Biochemist: Which surface does this antibody Fv cover on its target, the DUF1039 domain-containing protein from Cupriavidus respiraculi?

The target sequence: MLDRDTRKLLAELAFAAAHHRLRKEVRTFLDVLDLLIEDVEDREATRAYLHFQLGELHEATACLPGCRPDLARTLSHMIALQRGSAPTARPIR

The starting Fv: VH: QVQLVQSGAEVKKPGSSVKVSCKASGGSFRRFGYSWVRQAPGQGLEWMGSIIPIKGTTNYAQKFQGRVTITADESTSTAYMELSSLRSEDTAVYYCARIEGLGFDHWGQGTLVTVSS VL: DIQMTQSPSSVSASVGDRVTITCRASQGIGLELNWYQQKPGKAPKLLIYAARILESGVPSRFSGSGSGTDFTLTISSLQPEDFATYYCQQFVNGRTFGQGTKVEIK

Folding the sequences together gives this model.
Amino acid sequence: MLDRDTRKLLAELAFAAAHHRLRKEVRTFLDVLDLLIEDVEDREATRAYLHFQLGELHEATACLPGCRPDLARTLSHMIALQRGSAPTARPIR
Amino acid sequence: QVQLVQSGAEVKKPGSSVKVSCKASGGSFRRFGYSWVRQAPGQGLEWMGSIIPIKGTTNYAQKFQGRVTITADESTSTAYMELSSLRSEDTAVYYCARIEGLGFDHWGQGTLVTVSS
Amino acid sequence: DIQMTQSPSSVSASVGDRVTITCRASQGIGLELNWYQQKPGKAPKLLIYAARILESGVPSRFSGSGSGTDFTLTISSLQPEDFATYYCQQFVNGRTFGQGTKVEIK
Repeated sequence: MLDRDTRKLLAELAFAAAHHRLRKEVRTFLDVLDLLIEDVEDREATRAYLHFQLGELHEATACLPGCRPDLARTLSHMIALQRGSAPTARPIR
Repeated sequence: QVQLVQSGAEVKKPGSSVKVSCKASGGSFRRFGYSWVRQAPGQGLEWMGSIIPIKGTTNYAQKFQGRVTITADESTSTAYMELSSLRSEDTAVYYCARIEGLGFDHWGQGTLVTVSS
Repeated sequence: DIQMTQSPSSVSASVGDRVTITCRASQGIGLELNWYQQKPGKAPKLLIYAARILESGVPSRFSGSGSGTDFTLTISSLQPEDFATYYCQQFVNGRTFGQGTKVEIK
């Protein structure tokens, strides 16, 4: 198991990669997220955010029930603004 | 705290148009989406369409495409719904609702539109 | 073009009863479903979003479950203020409502 400081640094890098929309890096972080973040609520919030930054709004939405309510509400606002009333909703896979 | 206040009841003749307003207070108007939902007497809820003012985009239910126009005026914090070519089956209460998250979290009081000969 | 079918159309229940309302989507919608409560003469009120998350201020006796095509709203112990009509709504494509389920006093 990675030590706490290493896990924290990698999680911060995951958020940075997501912010800069580094798609390959974000997918790598998604694959190993349970190694980086032990707390289920934090992990699901991070998963939602990473999917959101990839434009994967259905996948991001699916993570929300696992999040703390305040974070679920914030992420819901972000997802809603990006979905908007736009006619281009993506098919569920 | 957010309030959505709608214009008053209207009585219309078949073939005419109606435009209902929805004034938002207590928040940033352009940051939220606004939807219109109607309910005929004794019937269920029917989504008509939405607008996101910050994006300037609209999305209409297929049933209403071509008859409904949804607009927003940011300077007055007001959303509008116009329904044309009215028929008697368009008699309903018309609600505006705000999209803050993934659901409709705030609703106006409703506007009764009666279409009769 | 996603159709939402609720059952039952109505239910008669007493205060304290457990009430279960179901909603079925015509195609998979993941967790992209909301539940609303509406009392006569009033605008609807959002109860649950994303199938399972309680809206702020909603009593904990309300819960949502399910995914994909089959969803359930449960009221664990019915209170006098819960007699109302309940609607599900998908938000995958457009915002289609179910036809509603009326919860009435037995």

Structural biologist: It covers a mostly helical face. Light-chain loops meet target His58, Thr61, Ala62, Leu64, Pro65 and Arg83, while heavy-chain loops lie over target Ser76, Ile79, Ala80 and Gly84. Numbering runs sequentially along each chain, without an antibody scheme. Every structure and binding effect we discuss is computed, not measured.

Biochemist: Suppose light-chain I53V+V92D goes into the starting design. Is binding predicted to drop?

Structural biologist: No, it is predicted to rise, and this becomes the incumbent, the design that further changes build on. In CDR-L2, Val53 keeps isoleucine's contacts with target Leu64 and Pro65. In CDR-L3, Val92 rests against target His58 and Ile92, whereas Asp92 makes a backbone hydrogen bond to target Arg83. An acid may suit that basic neighbourhood, but neither change is tested alone.

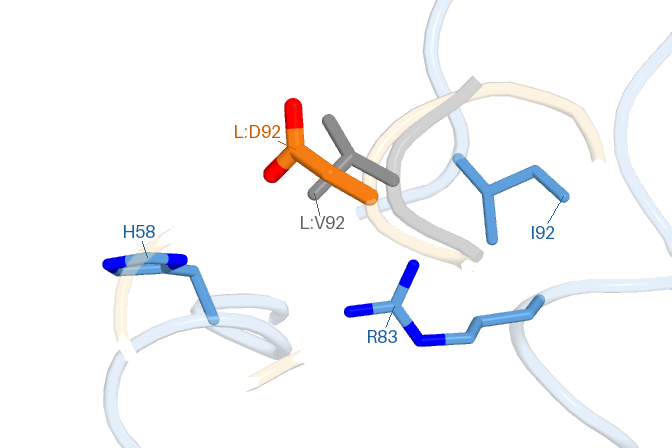
Light-chain V92D near target His58, Arg83 and Ile92, with the old side chain gray, the new one orange and target residues blue. Only one of the repeated predictions is pictured each time, with dashes for its possible hydrogen bonds; the text counts only contacts that most of the models share.

Biochemist: Does heavy-chain F32G send predicted binding up, down, or leave it flat?

Structural biologist: Far down. Phe32 in CDR-H1 leans on target His77, and with glycine there is no reliable model of the complex. Losing the ring probably removes packing and loosens the loop.

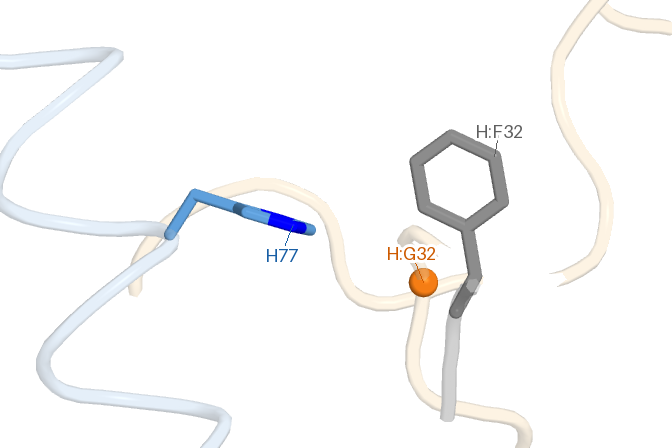
Heavy-chain F32G beside target His77.

Biochemist: True or false: heavy-chain L102W + light-chain A50L is predicted to outperform the incumbent.

Structural biologist: False, it is expected to bind much worse. Heavy-chain Leu102, in CDR-H3, nestles against target Ser76, Ile79 and Ala80, and light-chain Ala50, in CDR-L2, touches target Leu64. The variant cannot be placed with confidence. Both side chains grow, so crowding is plausible, though either could be responsible.

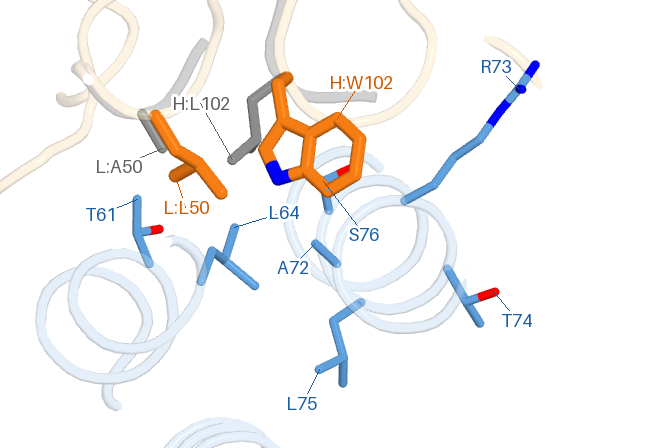
Heavy-chain L102W + light-chain A50L, overlaid on the earlier pose near target Thr61, Leu64, Arg73 and Ser76.

Biochemist: With light-chain F91Y, is predicted binding increased, decreased or unchanged?

Structural biologist: Greatly decreased. Phe91 in CDR-L3 sits against target Thr61 while its backbone hydrogen-bonds to target Arg83. Tyrosine adds only a hydroxyl, yet no dependable binding arrangement emerges. Perhaps that group finds neither room nor a polar partner.

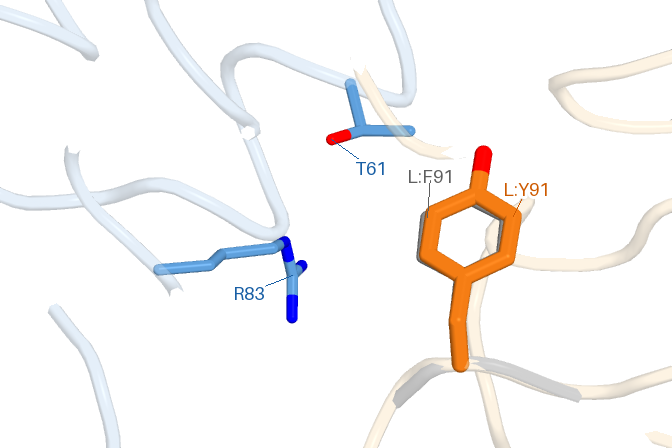
Light-chain F91Y, superimposed on the earlier pose with target Thr61 and Arg83.

Biochemist: Assume light-chain E32Y is introduced. Should we expect binding to drop?

Structural biologist: Yes, the predicted drop is large. Glu32 in CDR-L1 contacts target Thr61, hydrogen-bonds to target His58 and forms a salt bridge with target Arg83. The tyrosine variant's placement is uncertain. A bulky neutral ring cannot supply that charge pairing, which may explain the loss.

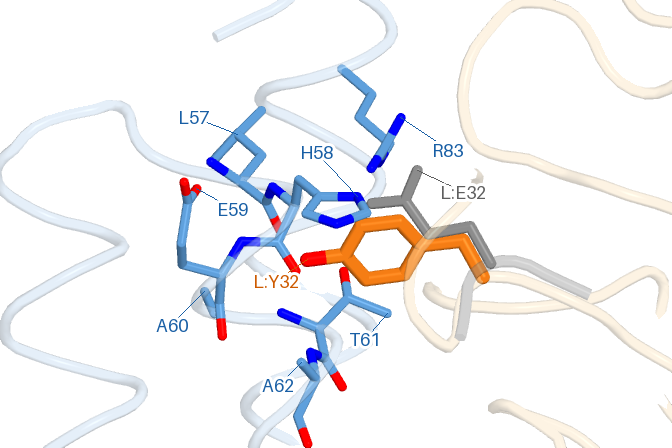
Light-chain E32Y on the earlier pose, among target residues including His58, Thr61 and Arg83.

Biochemist: Up, down or flat for light-chain F91R?

Structural biologist: Sharply down in the prediction, with no trustworthy bound structure. The ring against target Thr61 gives way to a flexible, positive side chain, which may both fit poorly and repel target Arg83.

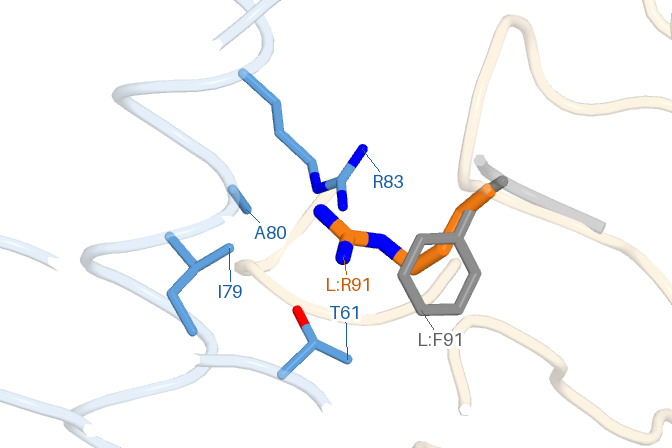
Light-chain F91R, laid over the earlier pose with target Thr61, Ile79, Ala80 and Arg83.

Biochemist: Light-chain F91L would beat the incumbent: true or false?

Structural biologist: False, its predicted binding is far weaker, and its position on the target is unresolved. Leucine keeps the site hydrophobic, so that property alone seems insufficient. The fit against target Thr61 probably depends on phenylalanine's flat shape.

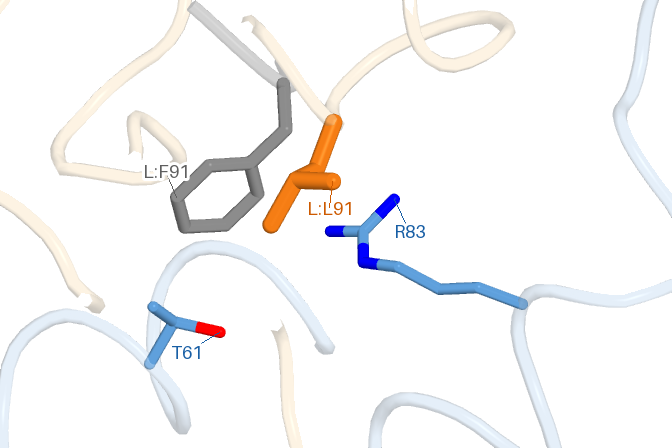
Light-chain F91L with target Thr61 and Arg83.

Biochemist: How would you classify the effect of heavy-chain G101V+L102F?

Structural biologist: As a large decrease in predicted binding. In the incumbent's CDR-H3, Gly101 only grazes target Ser76, His77 and Ala80, while Leu102 fits against that same helix. The variant yields no convincing complex. Valine could restrict the loop's backbone, or phenylalanine could overfill the site, and this design cannot separate the two.

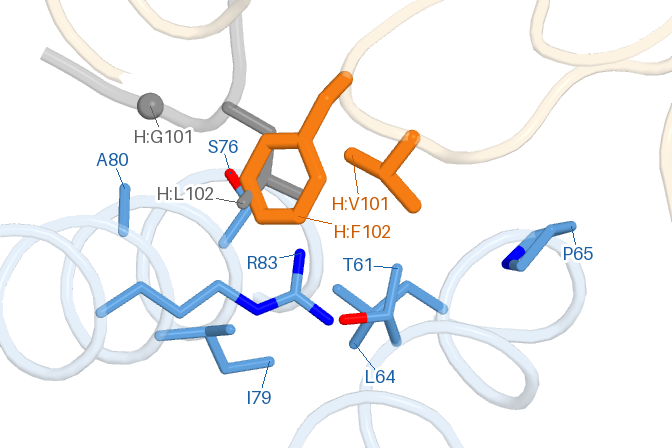
Heavy-chain G101V+L102F amid target residues including Ser76, Ile79, Ala80 and Arg83.

Biochemist: Suppose the change is heavy-chain L102D. Does predicted binding fall?

Structural biologist: Yes, steeply, and the binding geometry becomes uncertain. Leucine offers a nonpolar surface to target Ile79 and Ala80. Aspartate would put a charge there, probably at a high cost in shedding its water.

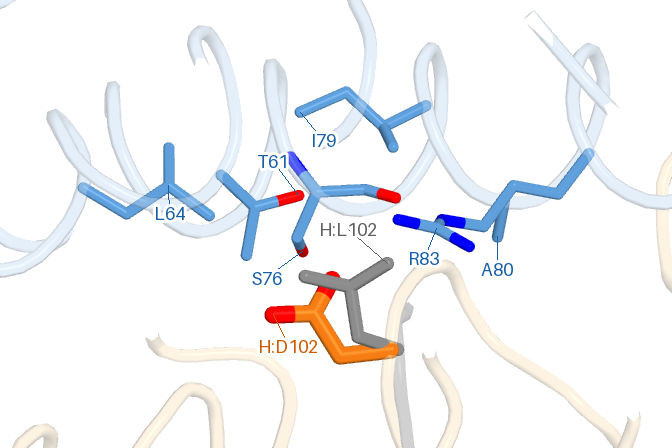
Heavy-chain L102D, mapped onto the earlier pose near target Ser76, Ile79 and Ala80.

Biochemist: Which way does binding go with heavy-chain F32Y + light-chain F91L: up, down or flat?

Structural biologist: Far down, as computed. Heavy-chain Tyr32 still meets target His77, but light-chain Leu91 loses the target Thr61 contact and the backbone bond to target Arg83, which it now just brushes. Heavy-chain Lys55 gains contact with target Leu81, and the backbone bond to target His77 shifts from heavy-chain Glu100 to Gly101. Since F91L is damaging alone, it is the likelier cause.

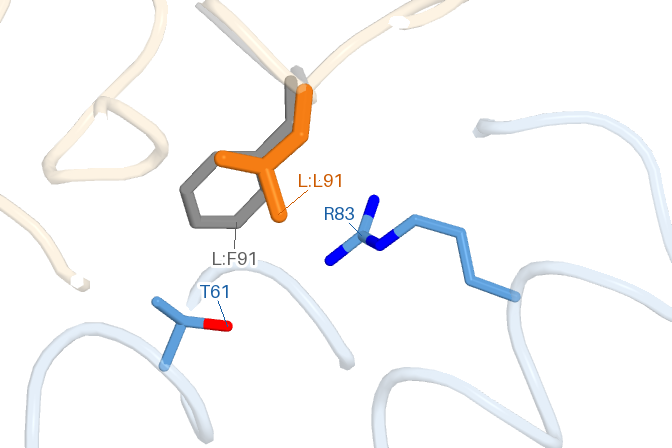
The light-chain F91L change beside target Thr61 and Arg83.

Biochemist: True or false: light-chain R52S improves on the incumbent.

Structural biologist: False, it is predicted to bind far less well. Arg52 in CDR-L2 lies against target Pro65, and the serine variant has no well-defined placement. Serine may be too short to cover the proline ring.

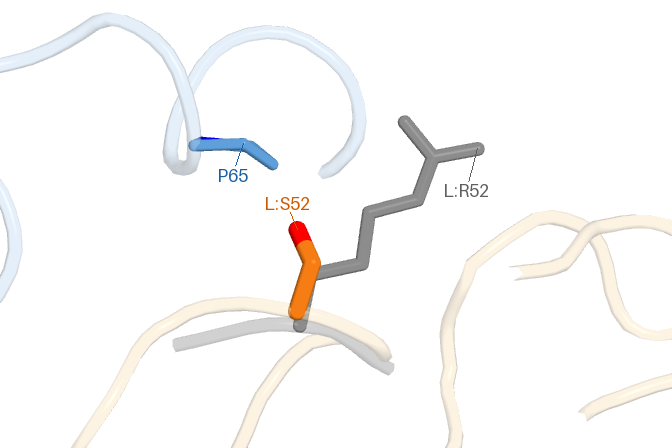
Light-chain R52S next to target Pro65.

Biochemist: Does light-chain E32K leave binding increased, decreased or unchanged?

Structural biologist: Heavily decreased in the prediction, without a credible bound model. Lysine puts a positive charge where glutamate pairs with target Arg83 and bonds to target His58. Together with the tyrosine result, this suggests that the acid matters.

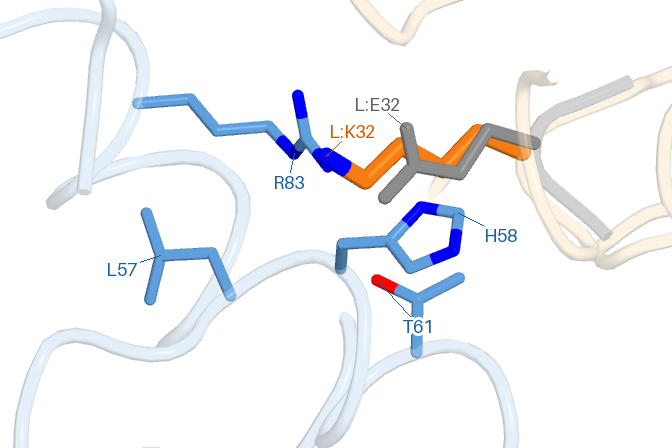
Light-chain E32K, set on the earlier pose with target Leu57, His58, Thr61 and Arg83.

Biochemist: If heavy-chain L102S is introduced, is a drop predicted?

Structural biologist: Yes, a large one, and the complex cannot be modelled reliably. Small, polar serine probably fails to replace leucine's packing against target Ser76, Ile79 and Ala80. Charge therefore need not be the whole explanation for the aspartate result.

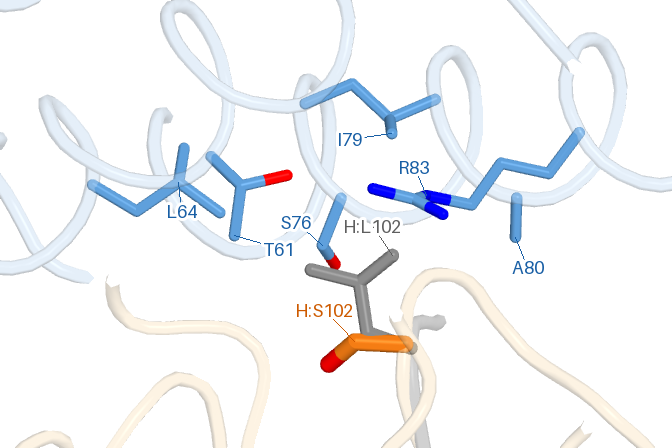
Heavy-chain L102S, overlaid on the earlier pose by target Ser76, Ile79 and Ala80.

Biochemist: And light-chain R52L: up, down or flat?

Structural biologist: Predicted binding is about flat, so the incumbent keeps arginine. Leucine preserves the contact with target Pro65. Elsewhere, heavy-chain Arg31 gains a backbone bond to target His77, heavy-chain Lys55 reaches target Leu81, and light-chain Glu55 forms a salt bridge with target Arg73, all without a net benefit. Set beside serine, this suggests that position 52 needs enough carbon chain to cover the proline, with charge optional.

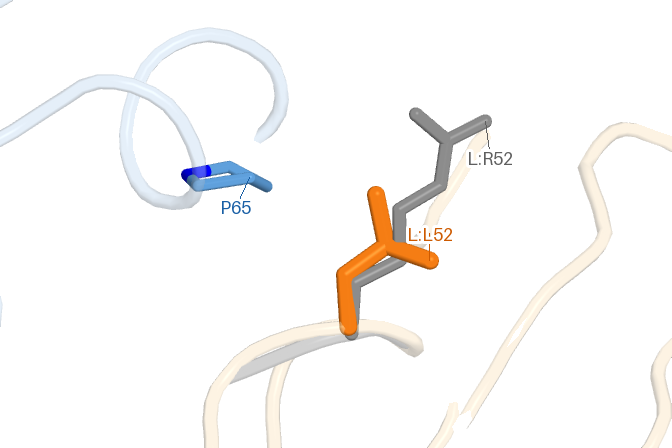
Light-chain R52L next to target Pro65.

Biochemist: Is it true that heavy-chain I99R would outperform the incumbent?

Structural biologist: No, its expected binding is much poorer, with no clear docking arrangement. Ile99 in CDR-H3 only skims target Ala80, so direct contacts do not explain a loss this large. A long, charged side chain might disturb the loop's own packing.

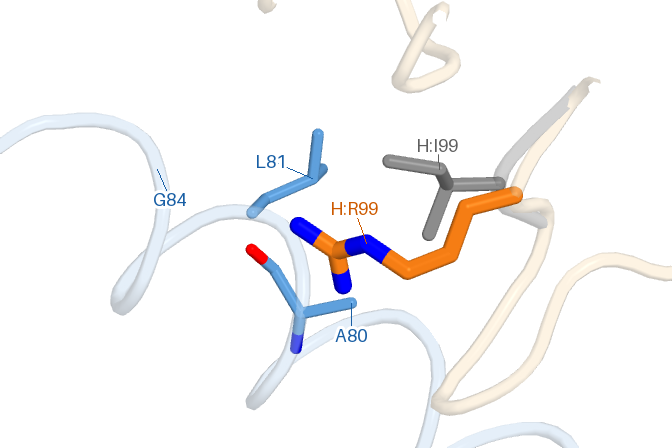
Heavy-chain I99R, placed on the earlier pose near target Ala80, Leu81 and Gly84.

Biochemist: Classify heavy-chain E100L + light-chain V53I: increased, decreased or unchanged?

Structural biologist: Predicted binding is greatly decreased. Heavy-chain Leu100, in CDR-H3, rests on target His77 but lacks the backbone bond that Glu100 makes to it, although heavy-chain Arg31 gains one. Light-chain Ile53, the starting residue, touches target Leu64 and Pro65 just as valine does. The lost bond may matter, but the reversion could also contribute.

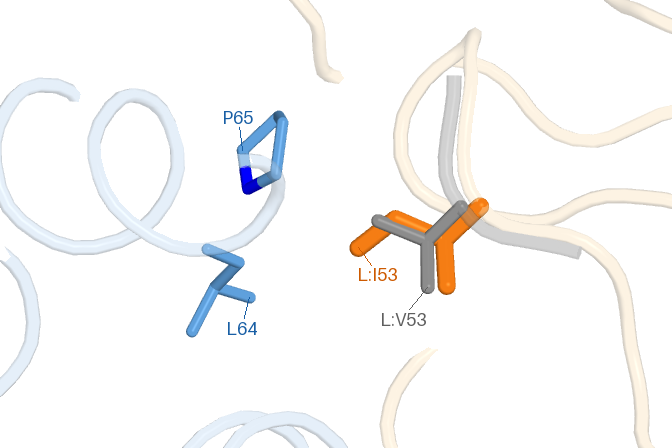
Light-chain V53I with target Leu64 and Pro65.

Biochemist: Assume heavy-chain E100Y is introduced. Is binding predicted to drop?

Structural biologist: No, it is predicted to rise, making this the incumbent. Where Glu100 has a backbone bond to target His77, Tyr100 has one to target Arg73 and lies against both residues. Heavy-chain Arg31 and Gly101 gain backbone bonds to target His77, heavy-chain Lys55 meets target Leu81, and heavy-chain Phe32 loses its His77 contact. Those side gains also appear in designs that do not improve, so the likelier explanation is tyrosine's own fit, since aromatic rings pair well with arginine and histidine.

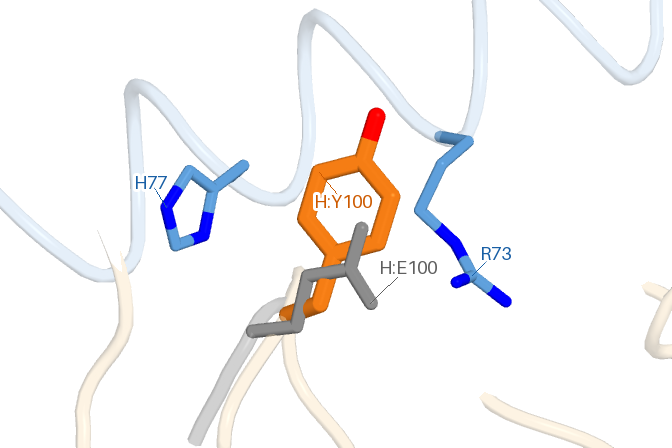
Heavy-chain E100Y with target Arg73 and His77.

Biochemist: Which design is best overall?

Structural biologist: The one carrying light-chain I53V+V92D and heavy-chain E100Y. It is predicted to bind far better than the start, with moderate confidence in the modelled interface.

Its sequence: VH: QVQLVQSGAEVKKPGSSVKVSCKASGGSFRRFGYSWVRQAPGQGLEWMGSIIPIKGTTNYAQKFQGRVTITADESTSTAYMELSSLRSEDTAVYYCARIYGLGFDHWGQGTLVTVSS VL: DIQMTQSPSSVSASVGDRVTITCRASQGIGLELNWYQQKPGKAPKLLIYAARVLESGVPSRFSGSGSGTDFTLTISSLQPEDFATYYCQQFDNGRTFGQGTKVEIK

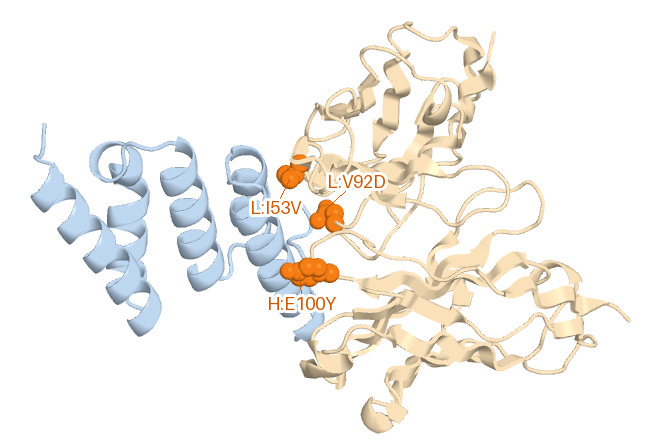
The whole final complex, with the target pale blue, the binder pale orange and side chains that differ from the start as orange spheres.

Biochemist: So what does this target want from a binder?

Structural biologist: On the light chain, the predictions favor acids facing target His58, Arg83 and Arg90. In the final model, Glu32 forms salt bridges with both arginines, and Asp92 pairs with Arg90 and bonds to His58, though its benefit is seen only together with Val53. They also favor phenylalanine at light-chain 91 over tyrosine, leucine or arginine, and enough side chain at light-chain 52, arginine or leucine, to cover target Pro65.

On the heavy chain, they favor Tyr100 against target Arg73 and His77, and the medium-sized, nonpolar Leu102 against target Ser76, Ile79 and Ala80. They argue against polar residues at heavy-chain 102, arginine at heavy-chain 99, glycine at heavy-chain 32 and losing the acid at light-chain 32. Extra bulk at heavy-chain 101 and 102 or light-chain 50 also looks risky, although that evidence comes only from paired changes.